Side-chain swaps in an antibody against a bacterial STAS domain

The target was a bacterial STAS domain-containing protein, of which this sequence may be just one domain. The site lay toward its C-terminal end, where an acidic helix sits beside a short strand and several exposed hydrophobic side chains. The binder was an antibody Fv. Nothing was measured in a lab: every structure and outcome here was computed.

Target sequence: MENKNFTLNFKTSGTVTIVEFSGYLAAGVTERLVPEVESRLVQGCRNFLFDFRGVTMLESAAVAGILSTTEKIVDERQGYLAFCNLNDVSQRVLEMVGVFLYAGCFDTAEEAIAEMTD

Starting antibody: VH: EVQLVESGGGLVQPGGSLRLSCATSGFDFKYFWMSWVRQAPGKGLVWIGEVDPKNGKTNYTPSLKDQFTISRDNAKNTLYLQMNSLRAEDTAVYYCTRQKRFPGRGFAVALVYWGQGTLVTVSS VL: DIQMTQSPSSLSASVGDRVTITCRASQDISKYLNWYQQKPGKAPKLLIYYASSLYSGVPSRFSGSGSGTDFTFTISSLQPEDIATYYCQQTYSTPWTFGQGTKLEIK

Predicted complex (target, then binder):
Amino acid sequence: MENKNFTLNFKTSGTVTIVEFSGYLAAGVTERLVPEVESRLVQGCRNFLFDFRGVTMLESAAVAGILSTTEKIVDERQGYLAFCNLNDVSQRVLEMVGVFLYAGCFDTAEEAIAEMTD
Amino acid sequence: EVQLVESGGGLVQPGGSLRLSCATSGFDFKYFWMSWVRQAPGKGLVWIGEVDPKNGKTNYTPSLKDQFTISRDNAKNTLYLQMNSLRAEDTAVYYCTRQKRFPGRGFAVALVYWGQGTLVTVSS
Amino acid sequence: DIQMTQSPSSLSASVGDRVTITCRASQDISKYLNWYQQKPGKAPKLLIYYASSLYSGVPSRFSGSGSGTDFTFTISSLQPEDIATYYCQQTYSTPWTFGQGTKLEIK
Repeated sequence: MENKNFTLNFKTSGTVTIVEFSGYLAAGVTERLVPEVESRLVQGCRNFLFDFRGVTMLESAAVAGILSTTEKIVDERQGYLAFCNLNDVSQRVLEMVGVFLYAGCFDTAEEAIAEMTD
Repeated sequence: EVQLVESGGGLVQPGGSLRLSCATSGFDFKYFWMSWVRQAPGKGLVWIGEVDPKNGKTNYTPSLKDQFTISRDNAKNTLYLQMNSLRAEDTAVYYCTRQKRFPGRGFAVALVYWGQGTLVTVSS
Repeated sequence: DIQMTQSPSSLSASVGDRVTITCRASQDISKYLNWYQQKPGKAPKLLIYYASSLYSGVPSRFSGSGSGTDFTFTISSLQPEDIATYYCQQTYSTPWTFGQGTKLEIK
């Protein structure tokens, strides 16, 4: 069964660039996420929020893209990254691979935006 | 401007009770963890506890939890400390603090915003 | 509870000196350690968070290092306005705990 559809929606709240993830996150995520985030980094965006509210599944290939993007934002461009609305499985997977050594984690987008624009 | 203003301190007899308030402004109170910290005259800082902005869950320094209750009223942007069965060793300046989380640093948190403190003196 | 032990308890140094204060945790706290400055009669101010990250507006003569159980706070060239008591604090696990403080004086 090929049920690996996902979307990424980019929007802005103040100085925060929000990436809304939805659906089944699989290998194709990297090919969309990396160039779109790089474009915003080139434009000078430095505060990113990855909103997982709509995510139903997170495969290891998608995790690899998220790690690569974390490195670009935090290490290469000296930016900030946070996650919100993670379900328990997604949170444990991202924690296990060490994402939260570099990125923040909030319950909701509203909480994250309040802290990041403080 | 973030402002934290403690009130309710004063002289109280041993065994008495006192309720401290912390009025807040300049930020969206309902999204931020709050803490109480005390400092006895000439002594170090002691973290009393904290309260979760979302569900009001509290964490305390264990030796203090039977004596102190932290609560918040998000509608009034106010943090409270209820103090019971007070003793001389509870004499201190009591500070209201707001935590700040650092999104580019994992789960890093610090006590960045502090009130001026309110003095509680427990003496007969 | 995680115990935080600072050394020394007090320190006297001259303007321009390099000052070092250490903080030891009773267990591994990764990098979840903050440094605060408190001047007499005032609330503490955050200087360093996450062991080594300089808080906004803090002069660059202040620095921190360490991970695990052993942490160091350094003032590279002591200034007269640095007279204060300095505290470390862990935020690895509740209860958050402070070291006992280091009182810094100018000779």

Antibody residues carry H: for the heavy chain or L: for the light, and unprefixed residues belong to the target. Numbering is sequential along each chain and follows no antibody scheme. Each mutant was built from, and compared with, the best design so far, called the reference.

In the starting model, H:Tyr31 and H:Phe32 of CDR-H1 rested against the helix around Ala114, and H:Lys54 of CDR-H2 paired with Asp107. CDR-H3 reached from the terminal Asp118 across to the strand at Gly104 and Phe106.

1. H:p.Lys100Ser was predicted to diminish binding sharply. This CDR-H3 lysine had formed a salt bridge with Asp118, and the mutant could not be placed reliably on the target. Serine is short and neutral, so it probably could neither reach the carboxylate nor offset its charge.

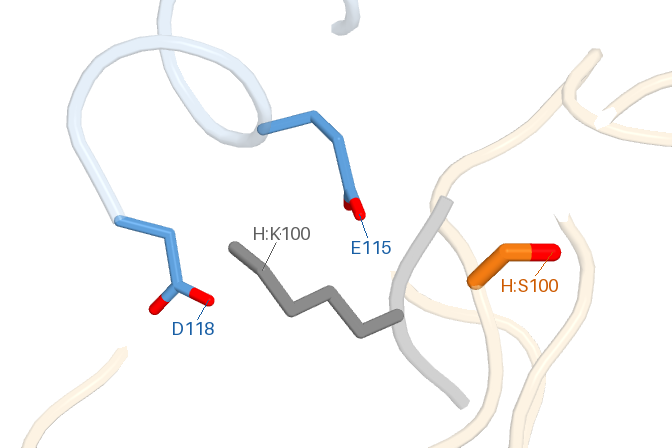
H:p.Lys100Ser overlaid on the reference pose near Glu115 and Asp118, with the old side chain gray, the new one orange and target residues blue. Each close-up shows one of several predicted models, with close polar atoms joined by dashes; the text follows the consensus of the predictions, so the two can differ.

2. H:p.Gly104Leu + H:p.Phe107Tyr left computed binding about level, and the reference stayed. H:Gly104 had grazed Tyr80 and Tyr102, while leucine brushed only Tyr102. H:Phe107 had lightly touched Phe100 and Cys105, but tyrosine found no lasting partner. Elsewhere, H:Lys100 gained a hydrogen bond to the Glu115 backbone and H:Pro103 settled against Tyr80, so small gains and losses may have cancelled.

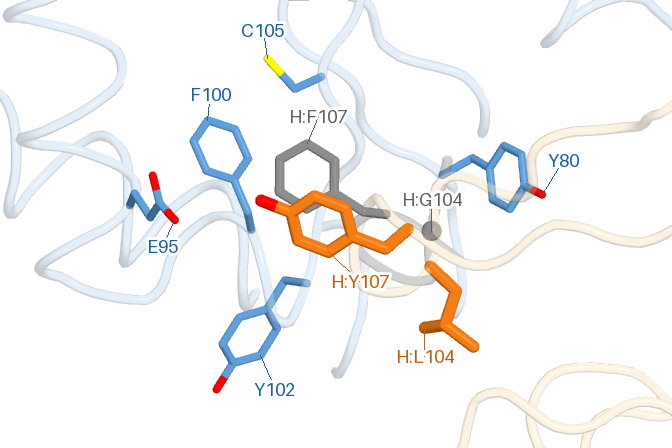
H:p.Gly104Leu + H:p.Phe107Tyr with Tyr80, Phe100, Tyr102 and Cys105.

3. With H:p.Arg101Leu, predicted affinity was far lower. The CDR-H3 arginine had lain against Phe106 and Glu115, formed a salt bridge with Glu111 and made a backbone hydrogen bond to Glu115. No dependable complex emerged with leucine. It keeps some hydrophobic surface, which suggests that the missing piece was the long reach ending in a positive charge.

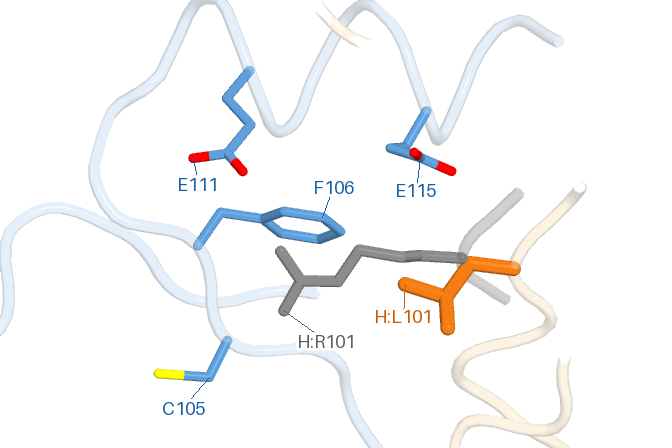
H:p.Arg101Leu with Phe106, Glu111 and Glu115.

4. H:p.Arg98Pro underperformed badly in silico. The arginine, at the base of CDR-H3, had been another salt-bridge partner for Asp118, and the mutant's placement was uncertain. Proline removes the charge and also restricts the backbone where the loop begins, so either effect could have been responsible.

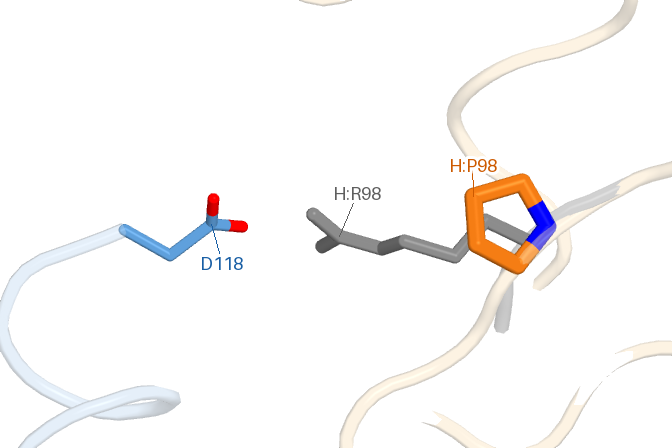
H:p.Arg98Pro overlaid on the reference pose beside Asp118.

5. Computed binding went down with H:p.Pro103Arg + H:p.Phe107Tyr. The proline had nestled against Phe106 and Met116 while its backbone hydrogen-bonded to that of Gly104, whereas arginine only skimmed Gly79. H:Tyr107 leaned on Gly104, and H:Arg101 lost its salt bridge to Glu111. A compact ring plausibly suits this hydrophobic patch better than a long charged chain, though the swaps were not separated.

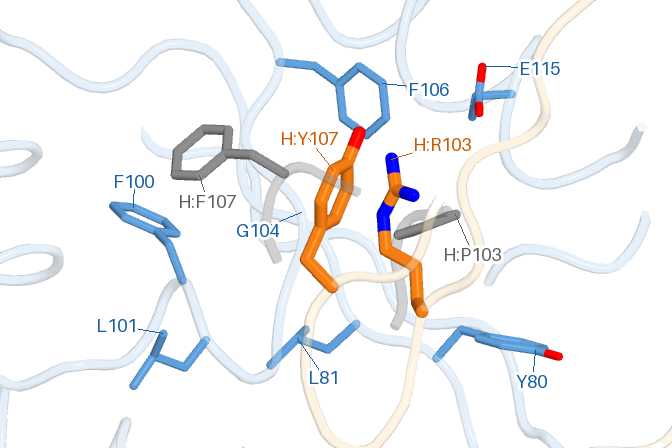
H:p.Pro103Arg + H:p.Phe107Tyr with Tyr80, Phe100, Gly104 and Phe106.

6. H:p.Tyr31Arg was computed to be strongly unfavorable. The CDR-H1 tyrosine had covered Glu110, Glu111 and Ala114 on the helix, and the arginine mutant gave no trustworthy binding geometry. A positive charge would seem a natural match for those glutamates, and the contacts did not explain the result.

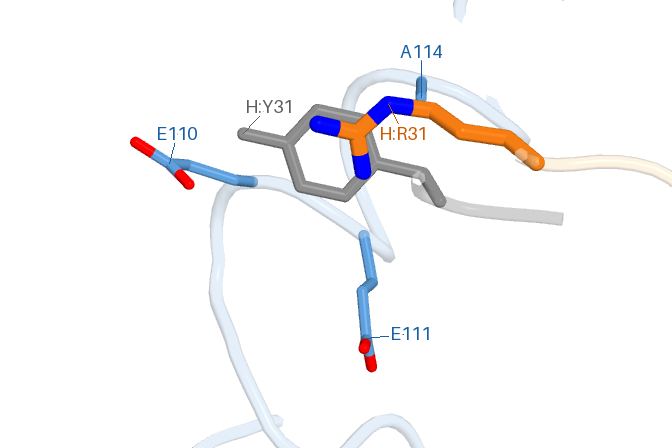
H:p.Tyr31Arg with Glu110, Glu111 and Ala114.

7. H:p.Tyr31Lys outperformed the reference in silico and replaced it. Lysine kept the contacts with Glu110 and Ala114 but left Glu111, which gained a hydrogen bond from H:Trp33. There were apparent costs: H:Arg101 lost its salt bridge to Glu111, and the acidic H:Asp52 came close to Asp107 and Glu111. Given the arginine result, charge alone was an unlikely explanation. Lysine's slimmer tip may have let the neighboring residues settle differently.

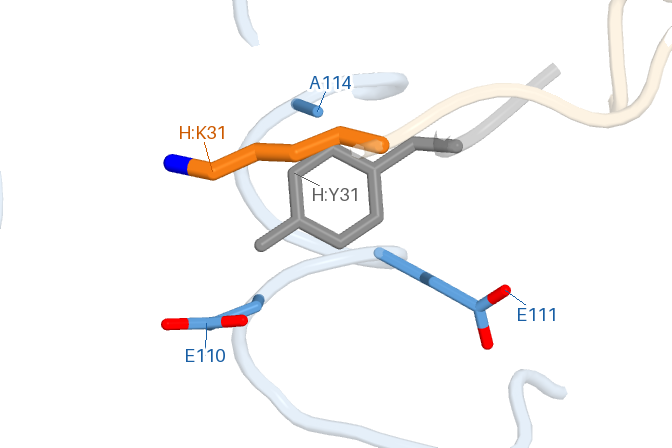
H:p.Tyr31Lys with Glu110, Glu111 and Ala114.

8. Predicted affinity was lower for H:p.Lys31Tyr + H:p.Phe107Tyr. The pose shifted, and the restored H:Tyr31 again touched Glu111, while the H:Trp33 hydrogen bond vanished along with the charge repulsion at H:Asp52. H:Phe107 had been resting against Gln91, Phe100 and Cys105, but tyrosine kept only Phe100. Undoing the lysine swap may have been enough to explain the drop, leaving the role of the added hydroxyl at H:107 unclear.

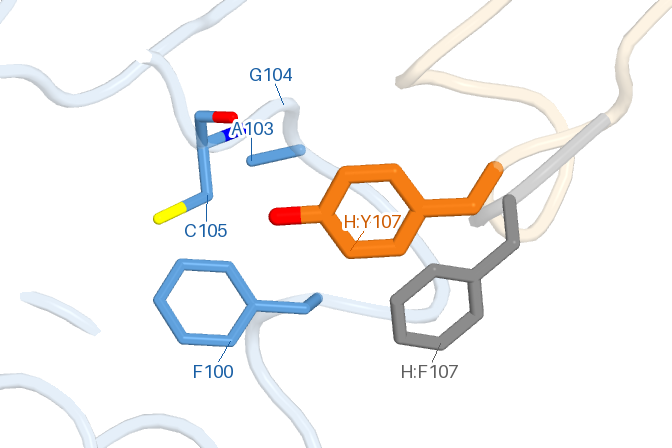
The H:p.Phe107Tyr swap with Phe100, Ala103, Gly104 and Cys105, the reference overlaid on the mutant's pose.

9. H:p.Pro103Phe + H:p.Gly104Ile sent computed binding steeply down, with no reliable docking. The proline had sat against Phe106 and Met116, and the glycine had skimmed Tyr80 and the stretch from Leu101 to Gly104. Two bulky neighbors may have crowded or reshaped the loop. Leucine had been tolerated at H:104 earlier, which cast some suspicion on losing the proline, though branched isoleucine constrains a backbone more.

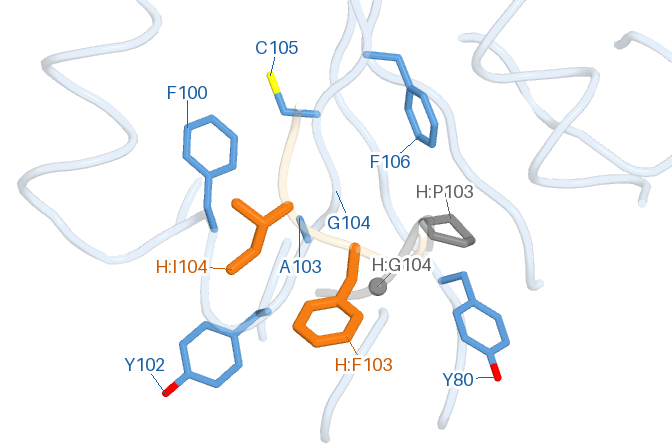
H:p.Pro103Phe + H:p.Gly104Ile overlaid on the reference pose near Tyr80, Tyr102, Gly104 and Phe106.

10. H:p.Gly106His fell far below the reference in silico. This CDR-H3 glycine had made backbone-to-backbone hydrogen bonds with Phe100, Ala103 and Cys105, and with histidine the complex became uncertain. Such bonds require the main chains to come very close, probably leaving no room for a ring.

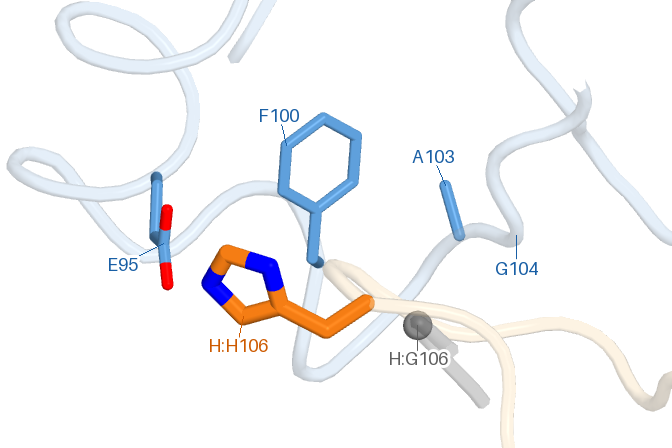
H:p.Gly106His overlaid on the reference pose near Glu95, Phe100, Ala103 and Gly104.

11. For H:p.Arg98Asn + H:p.Gly106Phe, predicted affinity was much lower, and no credible pose was found. Neutral asparagine could not preserve the salt bridge to Asp118, while phenylalanine put bulk where glycine had bonded to the target's backbone. Both positions had already proved sensitive to single swaps, so either change might have sufficed.

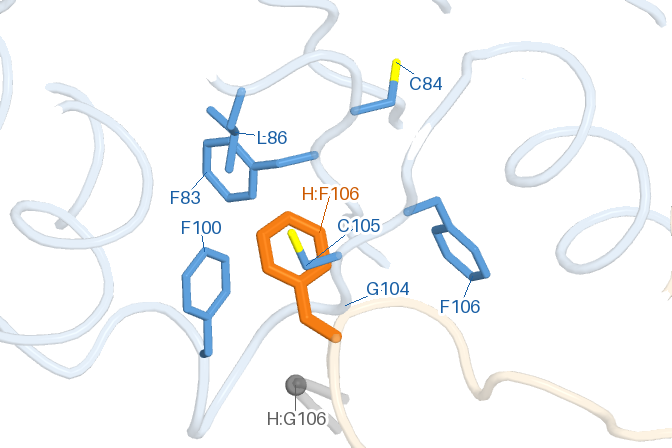
The H:p.Gly106Phe swap overlaid on the reference pose near Phe100, Gly104, Cys105 and Phe106.

12. H:p.Tyr113Gln was predicted to weaken binding severely, leaving the antibody without a well-defined position. The tyrosine, at the far end of CDR-H3, had made only glancing contact with Asp118, too little to explain so large an effect. Its ring may instead have supported the base of the loop.

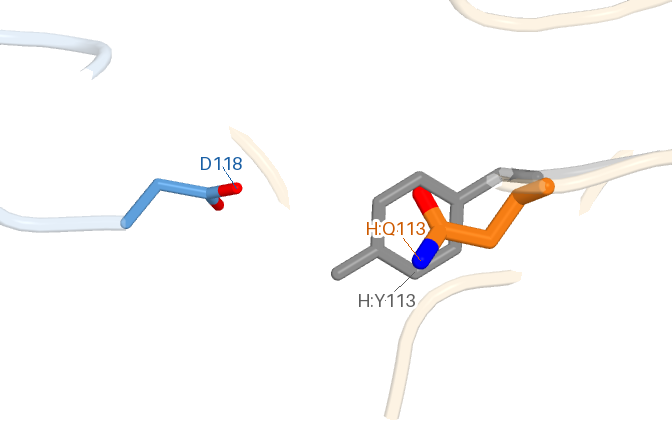
H:p.Tyr113Gln overlaid on the reference pose beside Asp118.

13. Computed binding went up with H:p.Arg101Lys, which became the reference. Lysine retained the arginine's contacts with Phe106 and Glu115, including the backbone hydrogen bond. It also lay against Glu111 and restored the salt bridge lost in mutant 7. H:Asp52 no longer sat close to Asp107 and Glu111, although H:Lys54 gave up its pairing with Asp107. Unlike leucine, lysine kept a positive tip, and its shorter reach apparently suited Glu111 in this pose.

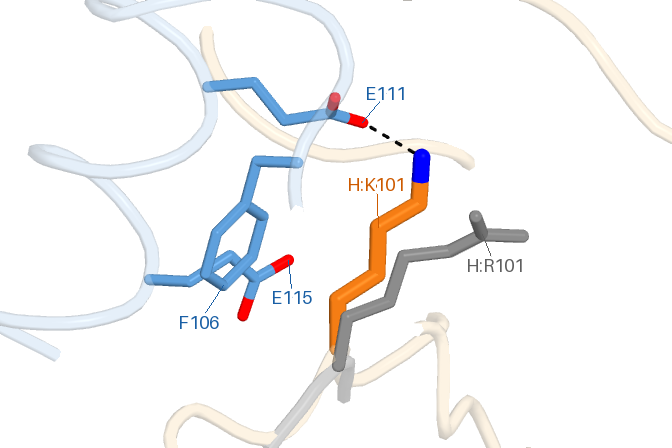
H:p.Arg101Lys with Phe106, Glu111 and Glu115.

14. H:p.Arg105Tyr was computed to be highly unfavorable. This CDR-H3 arginine had hydrogen-bonded to the Leu101 backbone, whereas tyrosine made only faint contact with Phe100, Ala103 and Gly104. H:Phe107 also slipped off Gln91. In this version of the loop, the ring seemingly found nothing to make up for the lost bond.

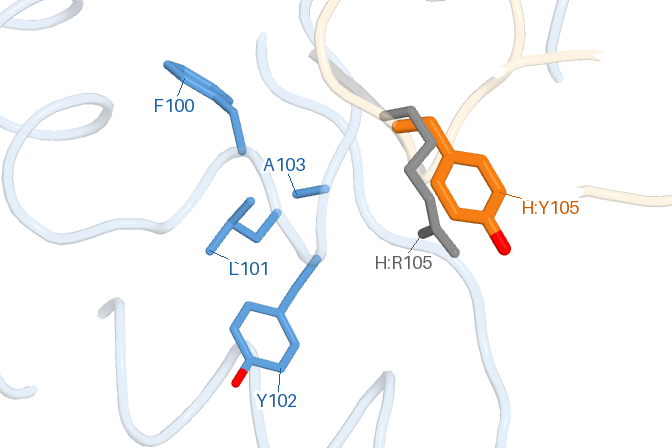
H:p.Arg105Tyr with Phe100, Leu101, Tyr102 and Ala103.

15. H:p.Lys100Arg underperformed by a wide margin in silico. By now the lysine was forming salt bridges with Glu115 and Asp118 and a hydrogen bond to the Glu115 backbone. Arginine merely brushed those residues, despite carrying the same charge. Together with the serine result, this suggested that the spot needs a compact positive group at just the right distance.

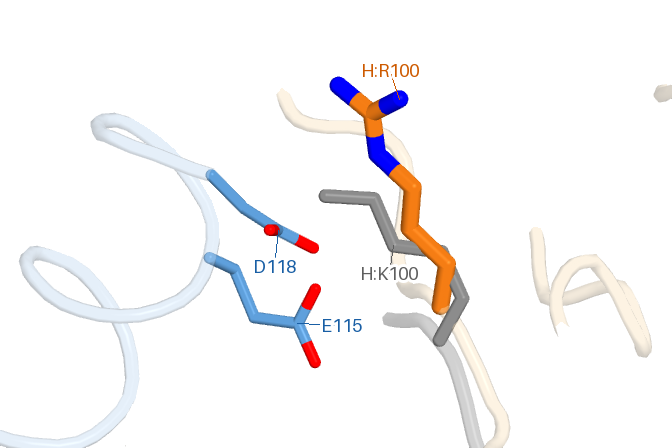
H:p.Lys100Arg with Glu115 and Asp118.

16. Predicted affinity dropped heavily with H:p.Phe32Leu + H:p.Phe107Leu, and the mutant had no convincing placement. H:Phe32 had spanned Ala114, Glu115 and Asp118, while H:Phe107 had pressed against Gln91, Cys105 and Phe106. Leucine is hydrophobic too, but lacks the broad, flat face that probably suited these surfaces. Which loss mattered more remained unknown.

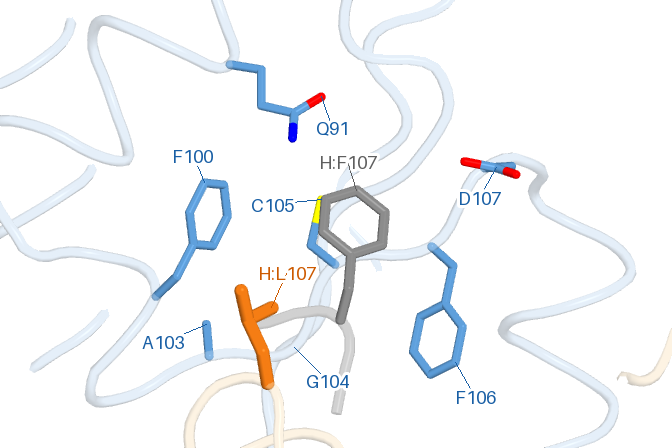
The H:p.Phe107Leu swap with Gln91, Phe100, Cys105 and Phe106.

17. H:p.Gly104Arg + H:p.Arg105Tyr was predicted to boost binding and became the reference. Where glycine had only grazed the target, H:Arg104 lay along Tyr80 and hydrogen-bonded to the Gly79 backbone. H:Tyr105 now rested on Leu101 and made a backbone-to-backbone hydrogen bond with Ala103, and H:Pro103 gained contact with Tyr80. The tyrosine swap alone had done poorly on the same reference, so adding H:Arg104 turned the result around, perhaps by holding the loop where the ring could fit. H:Arg104 was never tried alone.

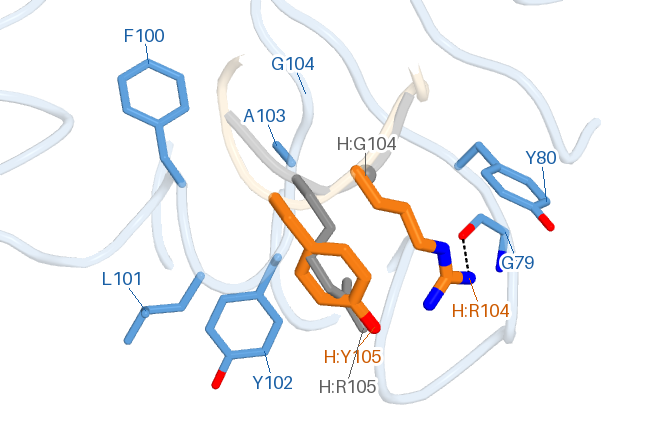
H:p.Gly104Arg + H:p.Arg105Tyr with Gly79, Tyr80, Leu101 and Ala103.

Mutant 17 was the best design overall, carrying H:p.Tyr31Lys + H:p.Arg101Lys + H:p.Gly104Arg + H:p.Arg105Tyr. It far outperformed the starting antibody in silico, and its interface was modelled with confidence.

Final antibody: VH: EVQLVESGGGLVQPGGSLRLSCATSGFDFKKFWMSWVRQAPGKGLVWIGEVDPKNGKTNYTPSLKDQFTISRDNAKNTLYLQMNSLRAEDTAVYYCTRQKKFPRYGFAVALVYWGQGTLVTVSS VL: DIQMTQSPSSLSASVGDRVTITCRASQDISKYLNWYQQKPGKAPKLLIYYASSLYSGVPSRFSGSGSGTDFTFTISSLQPEDIATYYCQQTYSTPWTFGQGTKLEIK

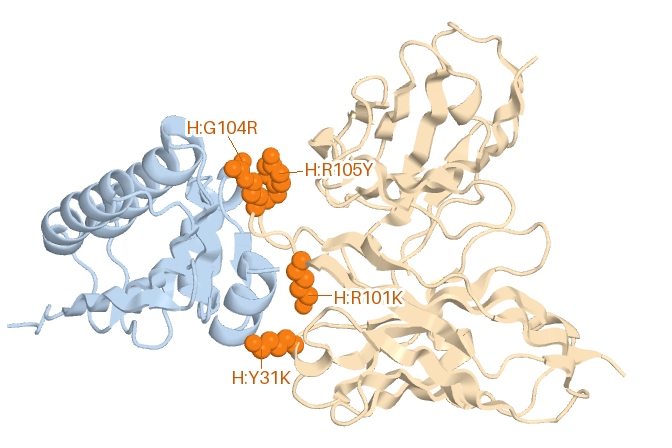
The whole final complex, with the target pale blue, the antibody pale orange and the side chains that differ from the start as orange spheres.

The predictions favored a heavy chain that met the target's acidic end with precisely placed positive charges: H:Arg98 at Asp118, H:Lys100 at Glu115 and Asp118, and H:Lys101 at Glu111. Lysine beat arginine at H:31, H:100 and H:101, so the two were not interchangeable. H:Phe32 covered the helix, and H:Trp33 added a hydrogen bond to Glu111.

Along the neighboring strand and hydrophobic patch, the models favored close fit and backbone pairing. That meant proline at H:103 against Tyr80, Phe106 and Met116, glycine at H:106 against the target's main chain, and phenylalanine at H:107 by Gln91 and Cys105, although the swaps at H:103 and H:107 always came with other changes. H:Arg104 and H:Tyr105 together extended the interface over Tyr80 and Leu101.

The predictions argued against removing the charges at H:98, H:100 or H:101, adding bulk at H:106, trading both H:Phe32 and H:Phe107 for leucine, or introducing H:Tyr105 without H:Arg104. They also favored keeping H:Tyr113, even though it hardly met the target.